Biochemist: A threonine sits in the middle of this site, a small polar residue with leucines, a tyrosine and a methionine nearby. The target is a response regulator transcription factor from a Chloroflexota bacterium, possibly just one domain, and the binder is an 89-residue miniprotein.

Target: MNNVVKKILIAEDESTLVLTLKYNLEREGYAVVIATDGEAAVATAHETRPDLIVLDVMMPRLSGIEVCRILRKEIDVPILILSARADETEKAQGLEAGANDYVIKPFGMSQLMTRIRSLLGPSEHVPPADH

Starting binder: PPTKEDIEQAKRYIEEILEVVKTKTPESQKKVINPLMLFLDPDDPEVKYILATKSNYEQIKLLSELVLERNDDAKDILGHVLNIAKMLP

Folding the sequences together gives this model.
Amino acid sequence: MNNVVKKILIAEDESTLVLTLKYNLEREGYAVVIATDGEAAVATAHETRPDLIVLDVMMPRLSGIEVCRILRKEIDVPILILSARADETEKAQGLEAGANDYVIKPFGMSQLMTRIRSLLGPSEHVPPADH
Amino acid sequence: PPTKEDIEQAKRYIEEILEVVKTKTPESQKKVINPLMLFLDPDDPEVKYILATKSNYEQIKLLSELVLERNDDAKDILGHVLNIAKMLP
């Protein structure tokens, strides 16, 4: 399969969350690539050119906010930040760094999937003349 | 909707999860709770009550039963959670 499959980078260091996000995203028809620290997230985004990035703020090496700033200099794809609940400072910093949306932990998979679909737009072919 | 066979397999997965987690550290038990929570509504009063009042083991039991009740694909979800539980120390 060589087209219309959207690729999502998950930048997250907590293993059970990574495994569960990958499991669910692949079941929804997405290709998934993983980075487990901030430096790996930057490298993997450049190497694999994902269509959307899910980016945890709390990661080793570089924070997700730092990663977002770095990537935004070169990449325009949607970035969805995973943030600690009730941390308005992190939310504001992430949006200022160029993130497109955020989800506060703890979250449900259906809430996350809704935001991912919204950021990607229609996952099927959309006639280009009406956009 | 799930078949009776899917529901029975999901119940067997719950039993296996509980057998596996009873020998795990409390930290690992909390890590099993995390994927279960992804398939539940964190604002559900029943979920909040379980998280606030139950031991890790009882949380895993009750949350797994809610996952079965609230998700048409619970068999697949609980099979995934069992695989995670087996990986943890």
């Amino acid at each position: 399969m060589n087209n219309v499959v959207k690729k999502i980078l998950i930048a997250e260091d907590e293993s059970t969350l990574v495994l569960t996000l990958k499991y669910n995203l692949e079941r929804e028809g997405y290709a998934v690539v993983i980075a487990t620290d901030g430096e790996a997230a930057v490298a993997t985004a450049h190497e694999t050119r994902p269509d959307l990035i899910v980016l945890d703020v709390m990661m080793p090496r570089l924070s997700g906010i730092e990663v977002c700033r770095i990537l935004r200099k070169e990449i325009d794809v949607p970035i969805l930040i995973l943030s600690a609940r009730a941390d308005e400072t992190e939310k504001a910093q992430g949006l200022e760094a160029g993130a497109n949306d955020y989800v506060i932990k703890p979250f449900g998979m259906s809430q996350l999937m809704t935001r991912i679909r919204s950021l990607l737009g229609p996952s099927e072919h959309v006639p280009p003349a009406d956009h | 909707p799930p078949t009776k066979e899917d529901i029975e397999q999901a119940k067997r997965y719950i039993e296996e999860i509980l057998e596996v987690v009873k020998t795990k550290t409390p930290e690992s038990q909390k890590k099993v709770i995390n994927p279960l929570m992804l398939f539940l509504d964190p604002d559900d009063p029943e979920v909040k009550y379980i998280l606030a009042t139950k031991s890790n083991y009882e949380q895993i039991k009750l949350l797994s039963e809610l996952v079965l009740e609230r998700n048409d694909d619970a068999k697949d979800i609980l099979g995934h959670v069992l695989n995670i539980a087996k990986m943890l120390p």

How do they meet?

Structural biologist: Every structure and binding effect here comes from a prediction model, not an experiment. That threonine is the target's T20. On binder helix 2, P35, L38 and F39 rest against it, with L38 also reaching target L17, F107 and M109. From binder helix 5, H80 hydrogen-bonds to T20, while I84 and M87 cover target T16 and L19, respectively. This design is our first reference, and any mutant that improves on the reference replaces it.

Biochemist: What does P1S+M37R do to the binder?

Structural biologist: It is computed to be favorable and becomes the reference. Neither proline nor serine at position 1 holds a steady contact with the target. M37 grazes target F107, and arginine grazes P106 as well. These faint contacts explain little, and neither mutation can take sole credit.

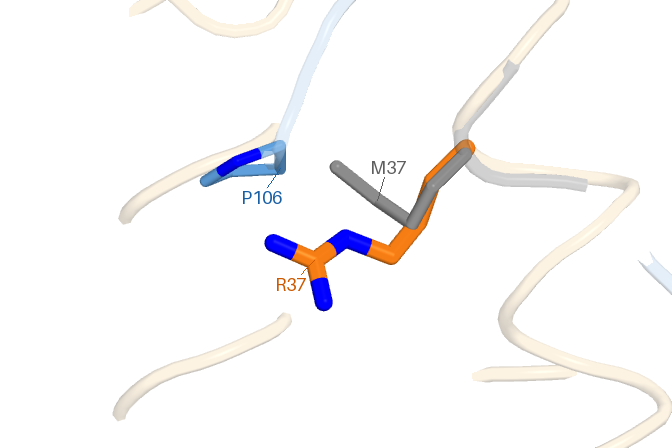
M37R near target P106, with the old side chain in gray, the new one in orange and the target in blue. Here and below, any dashes link polar atoms that lie close in one sampled model; only those that persist from model to model count as bonds in the text.

Biochemist: And L38A+D73N?

Structural biologist: That pair is computed to be strongly unfavorable. In the reference, L38 lies in a largely hydrophobic patch and shares a backbone hydrogen bond with target M109, while binder D73 forms a salt bridge with target R27. The mutant cannot be placed reliably on the target. Lost bulk, lost charge or both could be responsible.

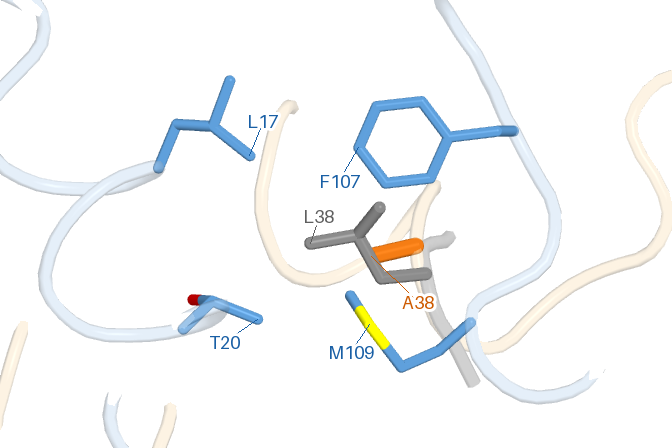
L38A with target L17, T20, F107 and M109.

Biochemist: What about adding a hydroxyl with F39Y?

Structural biologist: The mutation is computed to be favorable, so Y39 joins the reference. Tyrosine keeps the phenylalanine's contacts with target T20 and M109, and also meets N24, forming a hydrogen bond. It probably suits a spot where nonpolar surface gives way to a polar amide.

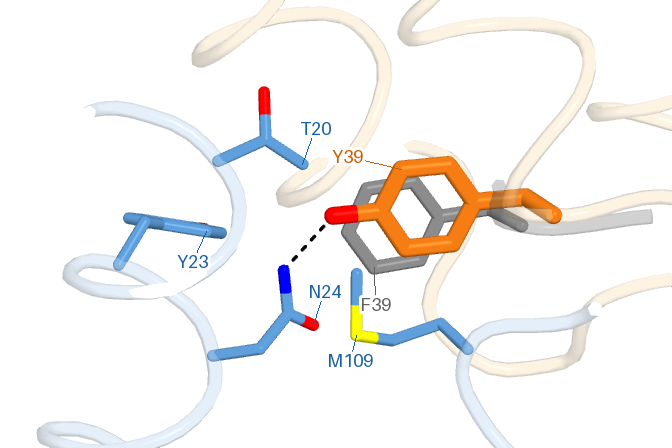
F39Y with target T20, Y23, N24 and M109.

Biochemist: How does Y39F+I84L compare?

Structural biologist: It is computed to be unfavorable, and the reference stands. Position 39 loses its hold on target N24. Residue 84 shifts from target T16 to L19, while binder P35 picks up T16. The missing hydroxyl could account for the result, leaving the effect of I84L uncertain.

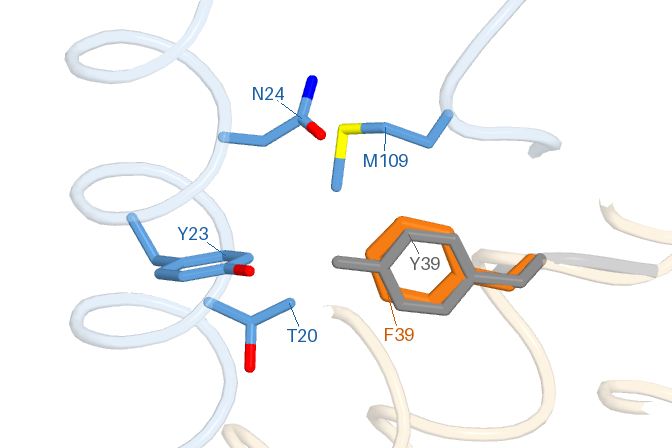
Y39F beside target T20, Y23, N24 and M109.

Biochemist: Histidine is aromatic and can hydrogen-bond. What happens with Y39H?

Structural biologist: This one is computed to be highly unfavorable. Where tyrosine spans target T20, N24 and M109, the histidine mutant has no dependable binding arrangement. Perhaps the smaller, more polar ring covers that surface poorly, but there are no trustworthy new contacts to check.

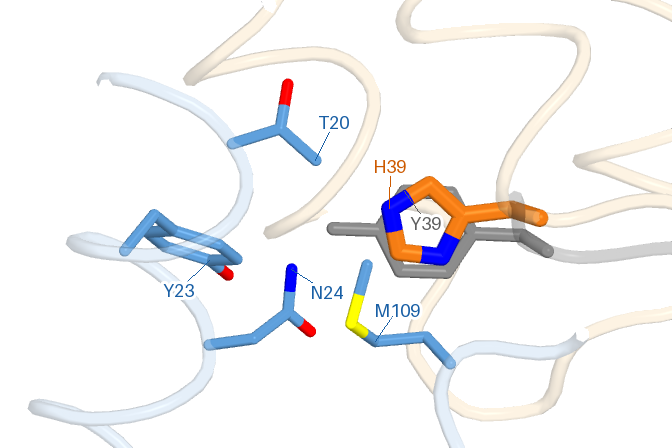
Y39H with target T20, Y23, N24 and M109.

Biochemist: What comes of R37K+L38V?

Structural biologist: Together they are computed to be strongly unfavorable. R37 only brushes target P106 and F107, whereas L38 nestles against T20, F107 and M109. The mutant's placement is again uncertain. I suspect the shorter, beta-branched valine cannot fill leucine's space, though the two mutations are not separated.

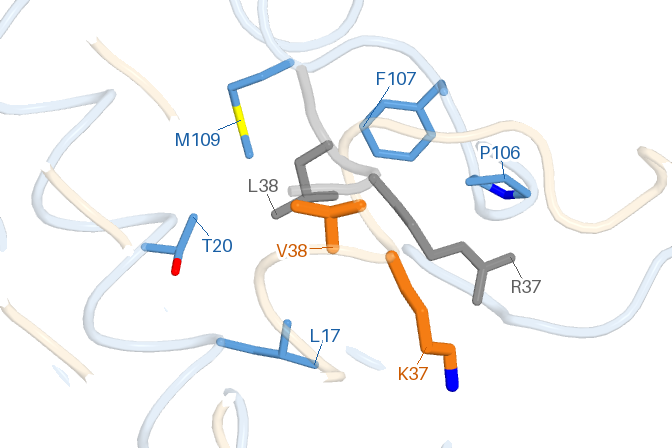
R37K+L38V with target L17, T20, P106, F107 and M109.

Biochemist: And P42T, in the loop after binder helix 2?

Structural biologist: It is computed to be unfavorable, so proline stays. Both residues lie against target P106, so the contacts do not explain the difference. Proline's rigid backbone may help shape the loop.

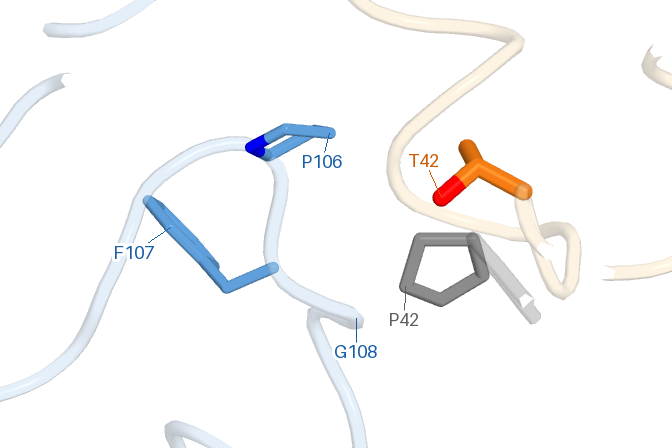
P42T beside target P106, F107 and G108.

Biochemist: What about P35V, within that helix?

Structural biologist: That is computed to be strongly favorable, and V35 is carried into the reference. Proline rests on target T20, while valine only skims T16 and T20, so closer packing is no evident explanation. Valine restores a backbone NH and offers a branched nonpolar side chain, which together might seat the helix better.

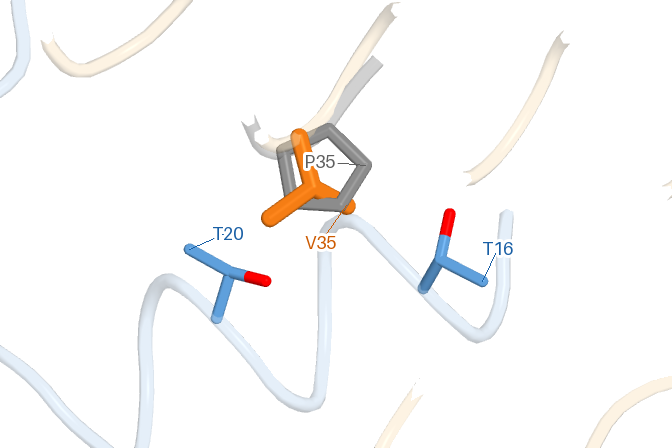
P35V with target T16 and T20.

Biochemist: Does S1K make a difference?

Structural biologist: It is computed to be roughly neutral, and the reference keeps serine. Neither residue has a lasting contact with the target, consistent with a terminus that lies outside the interface.

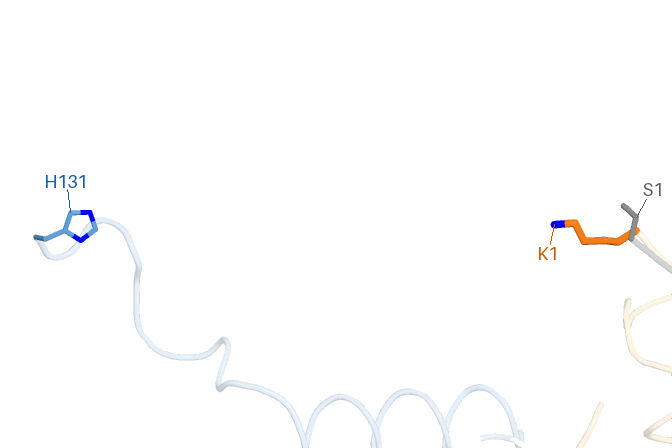
S1K with target H131.

Biochemist: How does K31T fare?

Structural biologist: The mutant is computed to be unfavorable. Lysine and threonine both contact target T16, but binder L88 loses its own contact with that residue. Lysine's long aliphatic stem may help organize the packing around T16, and threonine is also generally less suited to a helix.

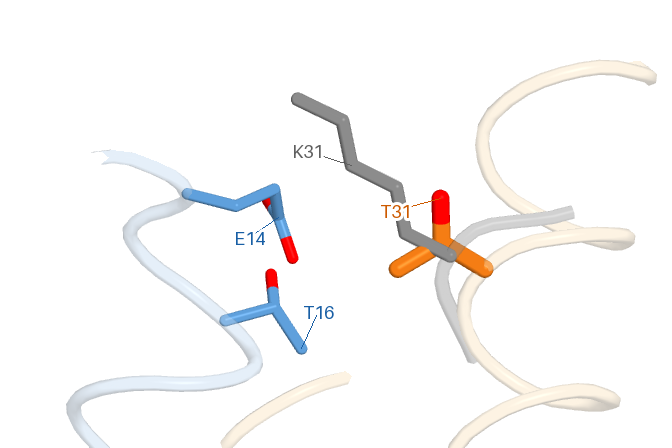
K31T near target E14 and T16.

Biochemist: What does Y39F do alone, now that V35 is present?

Structural biologist: On its own it is computed to be unfavorable. Phenylalanine still touches target T20, N24 and M109, and binder L38 gains target L17, but the hydrogen bond to N24 disappears. Since the ring keeps its partners, that bond is the likely source of tyrosine's advantage.

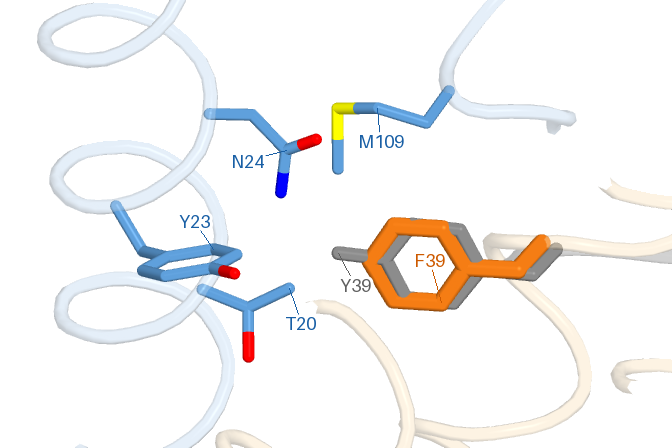
Y39F with target T20, Y23, N24 and M109.

Biochemist: And R37Q+Y39M?

Structural biologist: The combination is computed to be unfavorable. Q37 settles against target P106, and binder L38 and P42 gain target L17 and F107, respectively. Methionine at 39 keeps target N24 and M109 but loses T20 and the hydrogen bond. Those losses may outweigh the gains, although R37Q could contribute too.

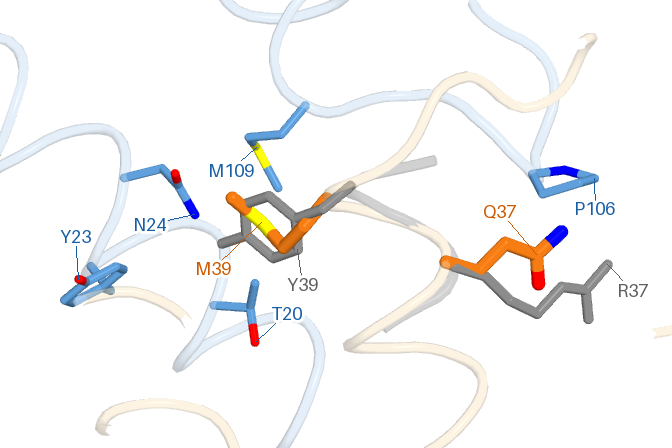
R37Q+Y39M with target T20, Y23, N24, P106 and M109.

Biochemist: Glutamine is close to leucine in size. What about L38Q?

Structural biologist: It is computed to be very unfavorable. Glutamine retains the contact and backbone hydrogen bond with target M109, but gives up leucine's contacts with T20 and F107. A polar amide presumably fits this greasy patch badly, and the backbone bond does not appear to compensate.

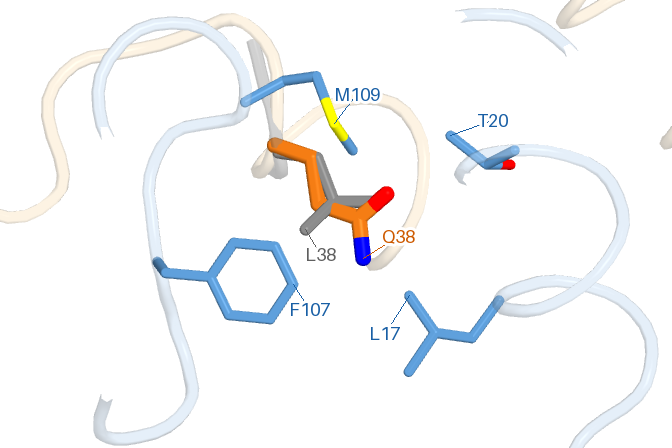
L38Q with target L17, T20, F107 and M109.

Biochemist: What is the result for D73Q+M87I?

Structural biologist: The pair is computed to be about neutral, leaving the reference as it is. The salt bridge from position 73 to target R27 becomes a hydrogen bond, and binder D76 gains packing against R27. Isoleucine at 87 only grazes target L19, where methionine makes fuller contact. These positions seem tolerant, unless opposing effects cancel.

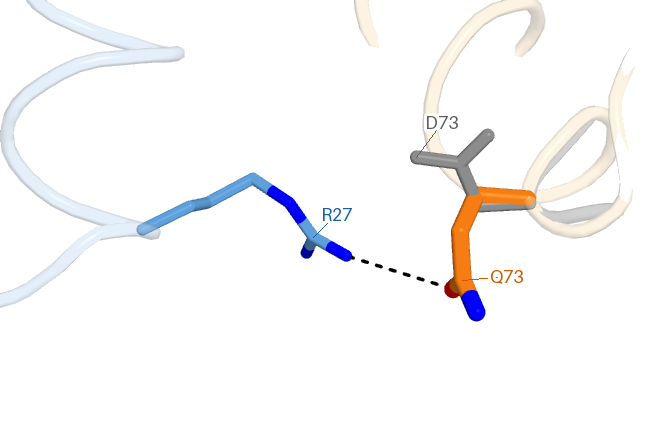
D73Q beside target R27.

Biochemist: How about V35A?

Structural biologist: Alanine there is computed to be unfavorable. Valine lightly touches target T16 and T20, and alanine reaches only T20. Alanine also has a backbone NH and forms helices readily, so valine's bulk probably contributes something beyond simply replacing proline.

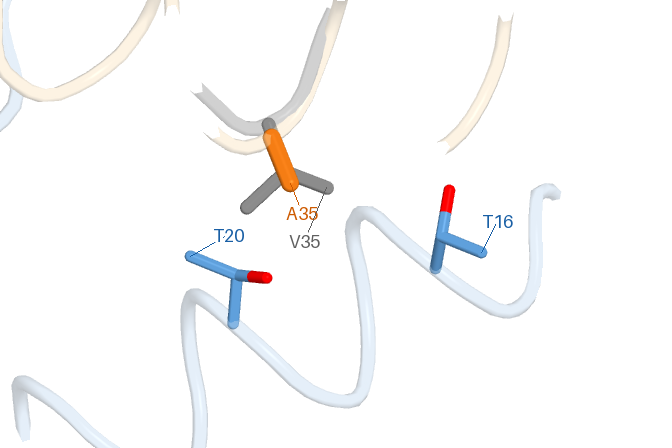
V35A with target T16 and T20.

Biochemist: On binder helix 5, what does H80L do?

Structural biologist: It is computed to be strongly unfavorable. Leucine still lies against target T20 and Y23, but cannot make histidine's hydrogen bond to T20. The bond from the backbone of binder D76 to target Y23 goes as well. Covering the threonine's hydroxyl without offering it a partner is a plausible cost.

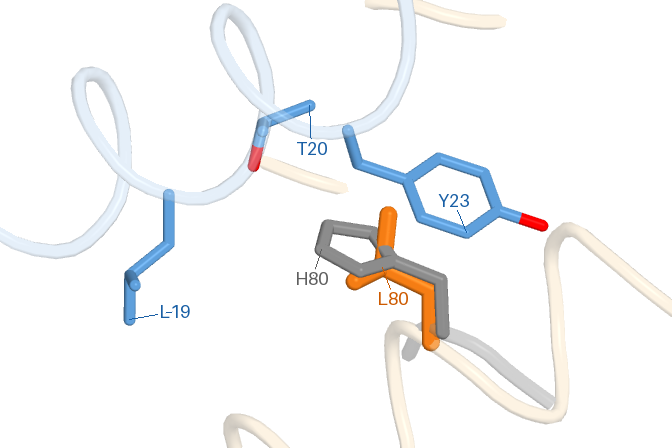
H80L with target L19, T20 and Y23.

Biochemist: And Y39Q?

Structural biologist: That mutation is computed to be highly unfavorable. Glutamine makes only glancing contact with target T20, N24 and M109, and the hydrogen bond to N24 is lost, although binder P42 gains target F107. Polarity alone seems insufficient: tyrosine's rigid ring probably both fills the space and positions the hydroxyl.

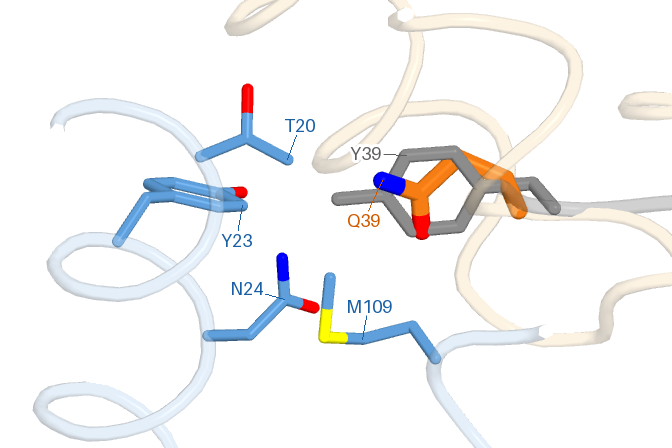
Y39Q with target T20, Y23, N24 and M109.

Biochemist: Which design comes out best overall?

Structural biologist: The one carrying P1S+P35V+M37R+F39Y. Against the start it is computed to be strongly favorable, and its interface is predicted with confidence.

Final binder: SPTKEDIEQAKRYIEEILEVVKTKTPESQKKVINVLRLYLDPDDPEVKYILATKSNYEQIKLLSELVLERNDDAKDILGHVLNIAKMLP

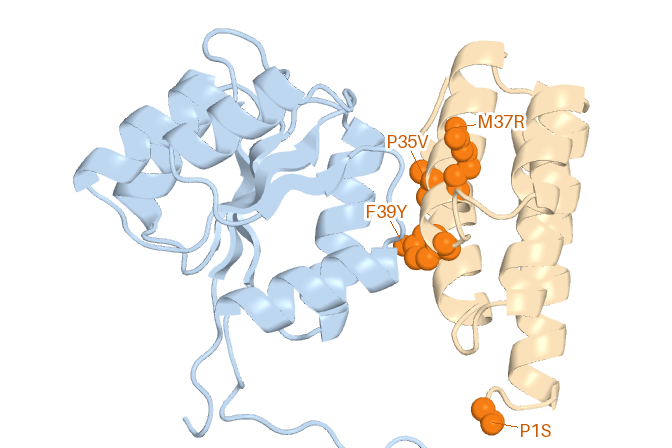
The whole final complex, with the target in pale blue, the binder in pale orange and the side chains that differ from the start as orange spheres.

Biochemist: So what does this target want from a binder?

Structural biologist: The predictions favor two helices gathered around target T20, with binder positions 38, 39 and 80 carrying the interface. They favor leucine at 38 for the hydrophobic surface of target F107 and M109, tyrosine at 39 to cover T20 and M109 while bonding to N24, and histidine at 80 to lie against Y23 and bond to T20.

Around that core, they prefer valine at binder position 35 over proline or alanine, and lysine at 31 and proline at 42 over threonine. Binder I84, M87 and L88 cover target T16 and L19, while D73 and D76 pair with target R27, though positions 73 and 87 appear to allow some change.

They disfavor a polar side chain at 38, and probably a smaller one, although that evidence comes only from double mutants. Phenylalanine, histidine and glutamine at 39 are also best avoided, as is leucine at 80. The predicted preference is for side chains that cover the nonpolar surface while giving the target's T20 and N24 their hydrogen-bond partners.